# Reading a nanobody interface with an autophagy-related protein

The target is an autophagy-related protein from Pentapetalae: MAKSSFKLEHPLERRQAEASRIREKYPDRIPVIVEKAERSDVPDIDKKKYLVPADLTVGQFVYVVRKRIKLSAEKAIFVFVKNTLPPTAAMMSAIYEENKDEDGFLYMTYSGENTFGLLH

The starting nanobody (VHH), numbered sequentially along its chain, is: EVQLVESGGGLVQAGGSLRLSCAASGFTFSDYIMDWYRQAPGKQRVVVASIFTDDLTVYSNSVKGRFTISRDNAKNTVYLQMNSLKPEDTAVYYCAAQDIYTWIGAVAYWGQGTQVTVSS

The predicted pose of the binder on its target:
């Protein structure tokens, strides 16, 4: 399972300060950190930091992620929040309120494998 | 000096159409994600459409199916075709260029805005 490299590189207090500043400046957007699951064979994403419109659905955002990683047509992508696949019809604002980290960001992990069944 | 200059706003009856244009200068237009925002009276400014450098488009749910964002990199211009207009679409519309070096969705440059008024 992937560990968040963003959390490893940035202390909590700095992450909290950044999230607070971004939410104040962009109140109509959700701050999302998108990272590749460890050992996944899909391409790396070129940008991991997204301010997503609050009324975008999960399915719409997953489509953006696919386009950013330029995934080949035959490969599947799975995008997880807290090791669970969120419903594609859910609003990103609802996912954020339910799943935001203590730092104020929403973390999403993408993989070429469906790993939600690997509960510990 | 960076400039974003919107045009094409005006008064239109409900059900009508308008096409907004935003002429850009002072930066490498083709490298930037471009947005249309709107601000209704007494409301915060919110994004309604975005177009990526590879022409991927994203819409708010309030305008999806009615508005179309497009770009012409040869003319350094982004457009918003607005169809089936409603009184609720009355707002000042702003062109924006995203700050792609920090967060996808952050704004580096704002236009001055163009008024759209939709009468019943």

All structures and outcomes here are computed predictions, and none has been tested in the laboratory.

## The CDR loops near the target's lysines

How would Thr102 to Ile, in the binder's CDR3, change the interaction with the target?

Result: It is predicted to weaken it greatly. Thr102 only grazes target Lys49, yet the variant cannot be placed on the target with confidence. Trading a hydroxyl for hydrophobic bulk may disturb the loop, but so faint a contact does not explain the loss.

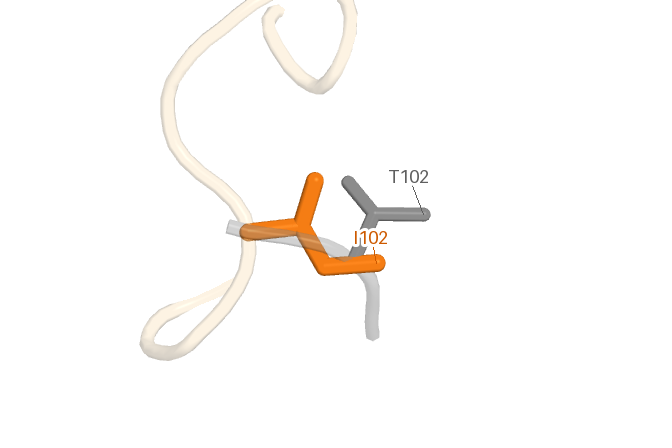
Thr102 to Ile is laid onto the earlier pose, with the old side chain gray, the new one orange and no target residue (otherwise blue) close enough to draw. Each close-up shows one of several predicted models, with close polar atoms joined by dashes; the discussion ignores those that don't recur across predictions.

Should a variant with Ser50 to Thr in CDR2 and Ile100 to Val in CDR3 bind worse than the incumbent, the best design so far?

Result: No, it is expected to bind better. Position 50 gives up a slight touch on target Arg29, while position 100 goes from brushing target Lys47 to hydrogen bonding with it through the binder's backbone. That bond may account for the gain, though neither mutation can be credited alone. Both are carried forward.

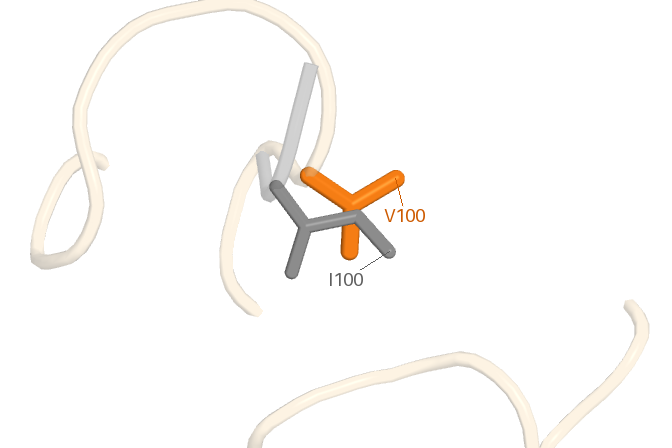
Ile100 to Val is shown, with no target residue near enough to draw.

Thr102 to Pro with Val107 to Pro, both in CDR3: good idea or bad idea for binding?

Result: Bad idea; predicted binding drops sharply. In the incumbent, Thr102 skims target Lys49 and the backbone of Val107 hydrogen bonds to target Tyr26. The variant has no reliable bound structure. Proline restricts the backbone and lacks an amide hydrogen, so either mutation could upset the loop.

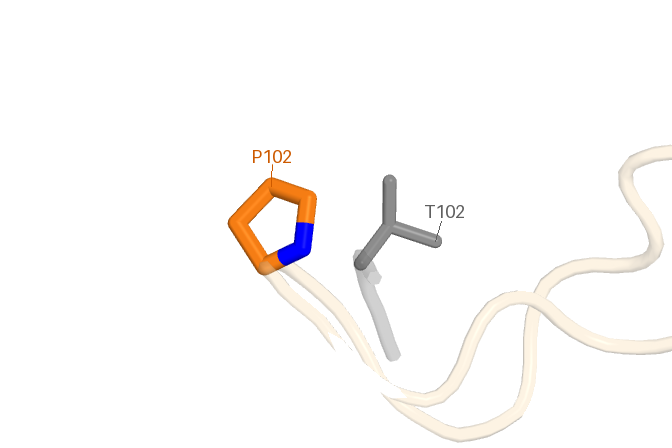
Thr102 to Pro appears without target residues, none being close enough.

What would Asp54 to Glu in CDR2, together with Ile104 to Leu in CDR3, do to the interaction?

Result: It would be much weaker, by prediction. Asp54 hardly reaches target Lys67, whereas Ile104 rests against target Lys47 and Tyr50 and pairs its backbone with target Lys49 and Leu51, like an added strand. The variant's placement is uncertain. Leucine lacks the beta branching that favors an extended backbone, a plausible cause, but the longer Glu54 could also contribute.

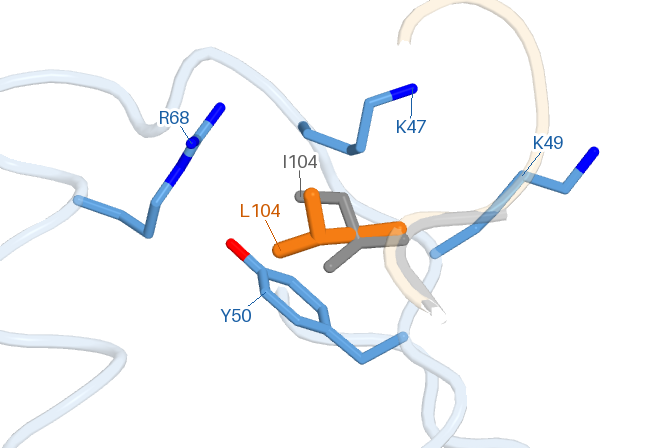
Ile104 to Leu is shown with target Lys47, Lys49, Tyr50 and Arg68.

Should Val100 to Thr, in CDR3, leave the nanobody binding worse than the incumbent?

Result: No, modelled binding improves, and this variant becomes the incumbent. Threonine keeps valine's branched shape and the backbone hydrogen bond to target Lys47, and its hydroxyl may suit a position with little to pack against. Elsewhere, binder Val107 settles against target Tyr26, while binder Gly105 loses a backbone hydrogen bond to target Arg29. These mixed changes leave the cause open.

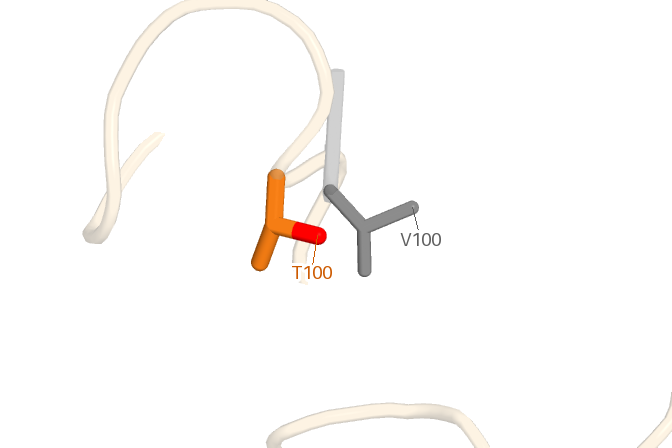
Val100 to Thr is shown, with no target residue within drawing range.

## CDR2 along the target's helix and Arg29

Is binder Leu56 to Asp, in CDR2, a good or a bad idea for binding?

Result: A bad idea, with a steep fall in predicted affinity. The leucine lies against Tyr63, Val64 and Lys67 on a target helix, and with aspartate no convincing complex emerges. A nearby lysine might seem to invite an acid, but the aromatic ring, the valine and the lysine's carbon chain probably form a greasy surface where burying a charge is costly.

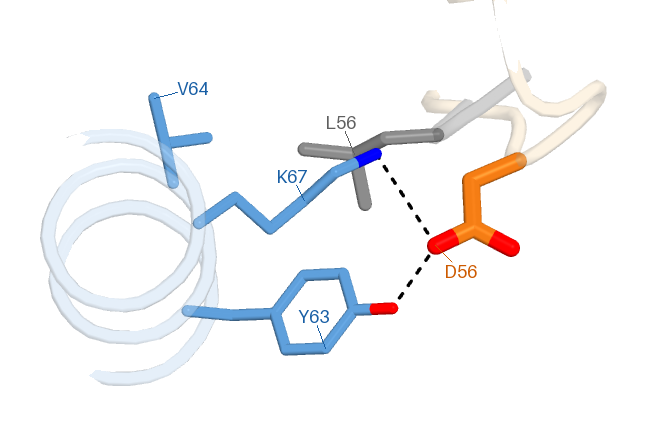
Binder Leu56 to Asp is shown with target Tyr63, Val64 and Lys67.

How would Thr50 to Tyr in CDR2, combined with Ile104 to Leu in CDR3, affect the interaction?

Result: It is computed to weaken it severely. Thr50 lightly touches target Arg29 in the incumbent, and Ile104 lies along the target strand. The variant finds no dependable position. A large ring at 50 may crowd the interface, or leucine may fit poorly at 104. Both variants containing Leu104 fare badly, which casts suspicion on it without isolating it.

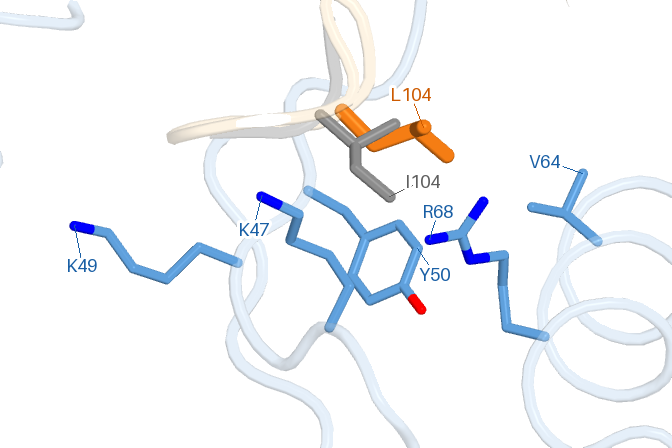
Ile104 to Leu is shown among target Lys47, Lys49, Tyr50, Val64 and Arg68.

## The target strand and the interface rim

Would Tyr101 to Ser, in CDR3, bind worse than the incumbent?

Result: No, it is predicted to bind better, and Ser101 is carried forward. Tyrosine and serine alike make only glancing contact with target Lys47, so the contacts do not explain the gain. Perhaps a small polar residue suits the loop better than a large ring with little to do at the interface.

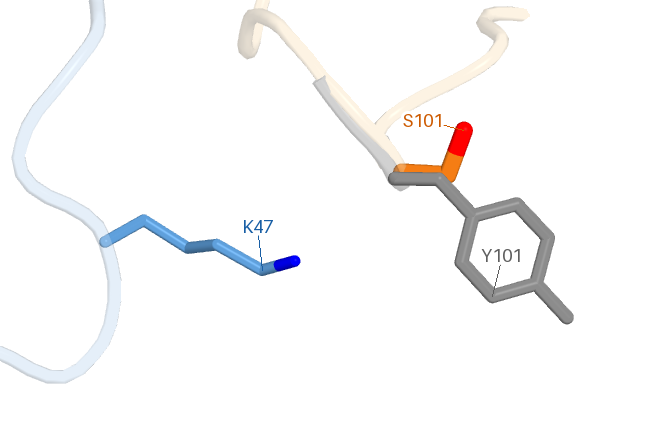
Tyr101 to Ser is shown beside target Lys47.

Ile104 to Asn, in CDR3: good or bad for binding?

Result: Bad; expected affinity falls a long way. Asparagine keeps the backbone pairing with target Lys49 and Leu51, still leans on target Tyr50, and even adds a hydrogen bond to the Lys49 backbone. However, packing against target Lys47 disappears, and binder Leu56 loses its contact with target Val64. The extra polar bond apparently cannot replace isoleucine's hydrophobic fit.

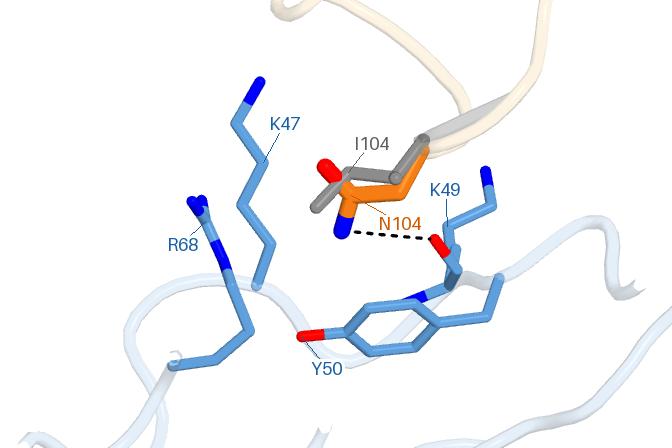
Ile104 to Asn is shown with target Lys47, Lys49, Tyr50 and Arg68.

How would Tyr59 to Phe, in CDR2, alter the interaction?

Result: It likely would not, as predicted binding is about the same. Either ring just brushes target Leu56 and Gln60, which suggests that the hydroxyl contributes little. The incumbent keeps Tyr59.

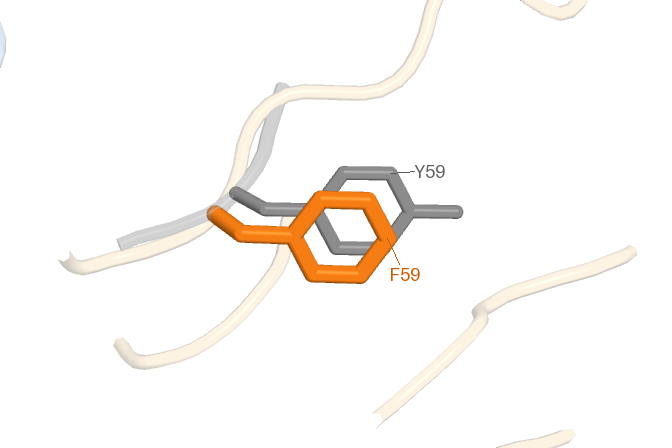
Tyr59 to Phe is shown, with no target residue close enough to include.

Should the Gly105 to Asp variant, altered in CDR3, bind worse than the incumbent?

Result: Yes, far worse by prediction. In the current incumbent, the Gly105 backbone again hydrogen bonds to target Arg29. Aspartate might look like a salt bridge partner for that arginine, but the variant yields no trustworthy binding mode. There may be no room for a side chain, or the loop may need backbone angles that glycine adopts most easily.

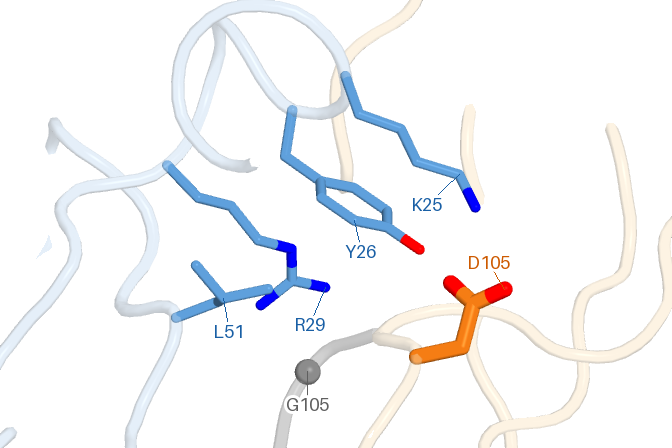
Gly105 to Asp is laid onto the earlier pose beside target Lys25, Tyr26, Arg29 and Leu51.

Tyr59 to Arg in CDR2 plus Gly105 to Pro in CDR3: good idea or bad?

Result: Bad idea; modelled binding drops heavily. Tyr59 sits at the fringe of target Leu56 and Gln60, while Gly105 bonds to target Arg29. The variant's arrangement is too uncertain to read new contacts from. Proline's rigid ring could well disrupt CDR3, although the new charge at 59 cannot be excluded as a cause.

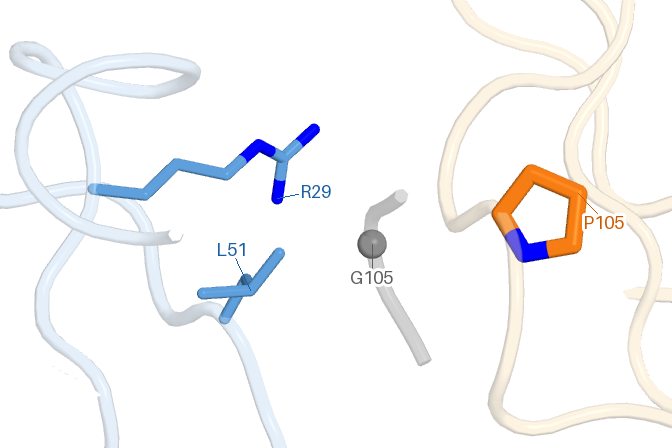
Gly105 to Pro is laid onto the earlier pose near target Arg29 and Leu51.

## CDR3 around target Tyr26 and Leu51

What would Ala106 to Leu, in CDR3, do to the interaction?

Result: It is expected to weaken it greatly. Alanine nestles against target Tyr26, and leucine keeps that contact while also reaching target Leu51. The contacts alone therefore do not explain the loss. One possibility is that the larger side chain strains the loop in a space suited to a methyl group.

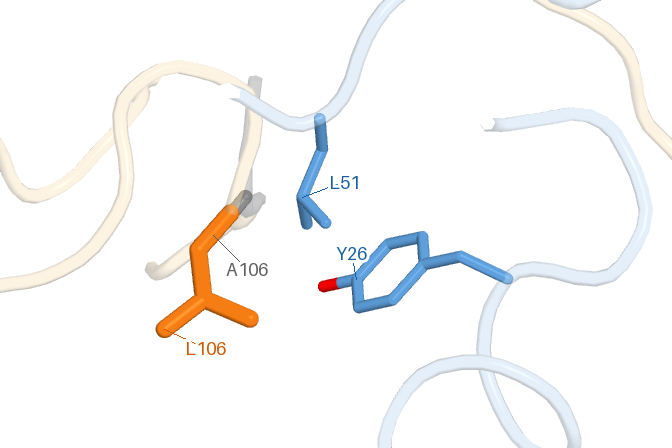
Ala106 to Leu is shown with target Tyr26 and Leu51.

Should Val107 to Pro alone, in CDR3, bind worse than the incumbent?

Result: Yes, its computed binding is much worse. Valine both lies against target Tyr26 and hydrogen bonds to it through the binder's backbone. Proline preserves the packing but loses the bond, consistent with its missing amide hydrogen. This mutation may thus have been enough to sink the earlier double proline variant.

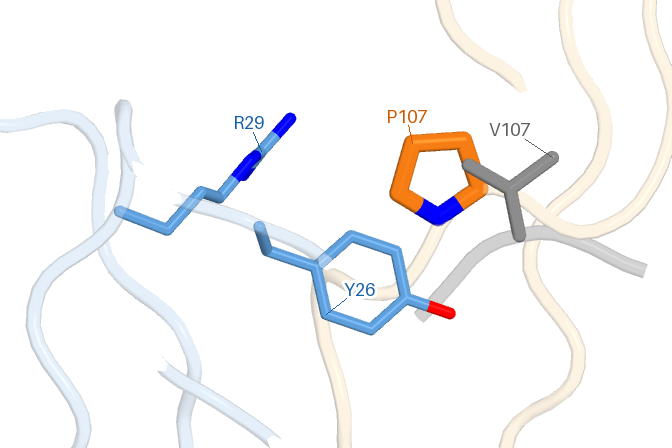
Val107 to Pro is shown with target Tyr26 and Arg29.

Is Trp103 to Val, in CDR3, a good or a bad move for binding?

Result: A bad move; predicted affinity plunges. Tryptophan hydrogen bonds to target Glu18 and fills a pocket lined by that residue and target Ile22, Pro31, Ile33, Lys49, Tyr50, Leu51 and Phe105. Valine reaches only Lys49 and Leu51. Being hydrophobic seems insufficient here: the short side chain probably leaves the pocket largely empty, and it offers no donor to Glu18.

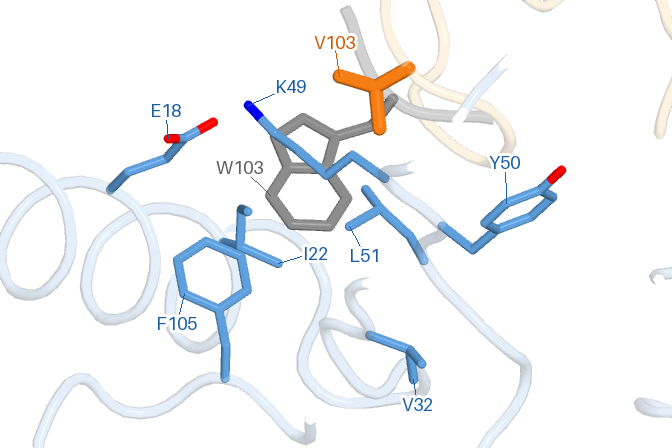
Trp103 to Val is shown among target Glu18, Ile22, Val32, Lys49, Tyr50, Leu51 and Phe105.

How would Tyr59 to Phe in CDR2, paired with Gly105 to Pro in CDR3, change the interaction?

Result: It is predicted to weaken it drastically. The incumbent has Tyr59 skirting target Leu56 and Gln60 and Gly105 bonded to target Arg29, whereas the variant has no clear place on the target. Because Phe59 alone makes little difference, Pro105 is the likely cause, perhaps through added bulk or lost backbone freedom.

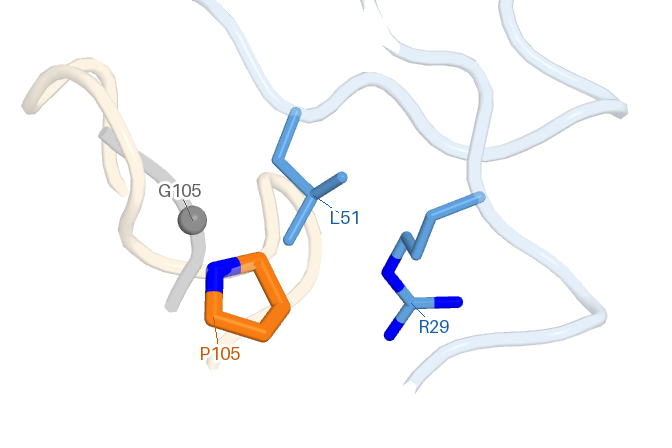
Gly105 to Pro is shown with target Arg29 and Leu51.

## The whole interface

The best design overall carries Ser50 to Thr, Ile100 to Thr and Tyr101 to Ser, and is predicted to bind far better than the start, with a confidently modelled interface.

Its sequence is: EVQLVESGGGLVQAGGSLRLSCAASGFTFSDYIMDWYRQAPGKQRVVVATIFTDDLTVYSNSVKGRFTISRDNAKNTVYLQMNSLKPEDTAVYYCAAQDTSTWIGAVAYWGQGTQVTVSS

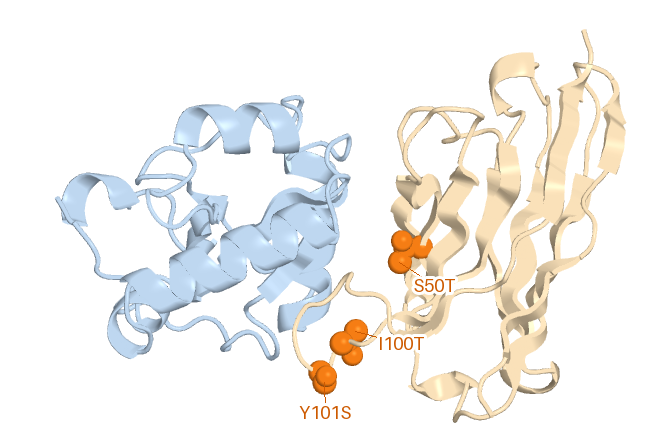
The final complex shows the target in pale blue and the binder in pale orange, with side chains that differ from the start as orange spheres.

The predictions favor a CDR3 that runs along the target strand, with a large aromatic tryptophan at 103 in the pocket and a hydrophobic, beta-branched isoleucine at 104. After these they favor glycine at 105, a small alanine at 106 and a residue at 107 whose backbone can bond to target Tyr26. In CDR2, they prefer hydrophobic Leu56 against the target helix.

Other modelled contacts go untested by these mutations. Binder Asp35 forms a salt bridge and Tyr37 a hydrogen bond with target Arg29, while framework Gln44, Val46 and Val47 meet target Pro27 to Arg29. Binder Val58 rests on target Leu56, and binder Asn61 bonds to target Asp55.

The predicted gains come at lightly engaged positions, with small polar residues at binder 100 and 101, although neighboring 102 does best left as threonine. The predictions argue against shrinking Trp103, making 56 charged or 104 polar, enlarging 105 or 106, and placing proline where the CDR3 backbone bonds to the target.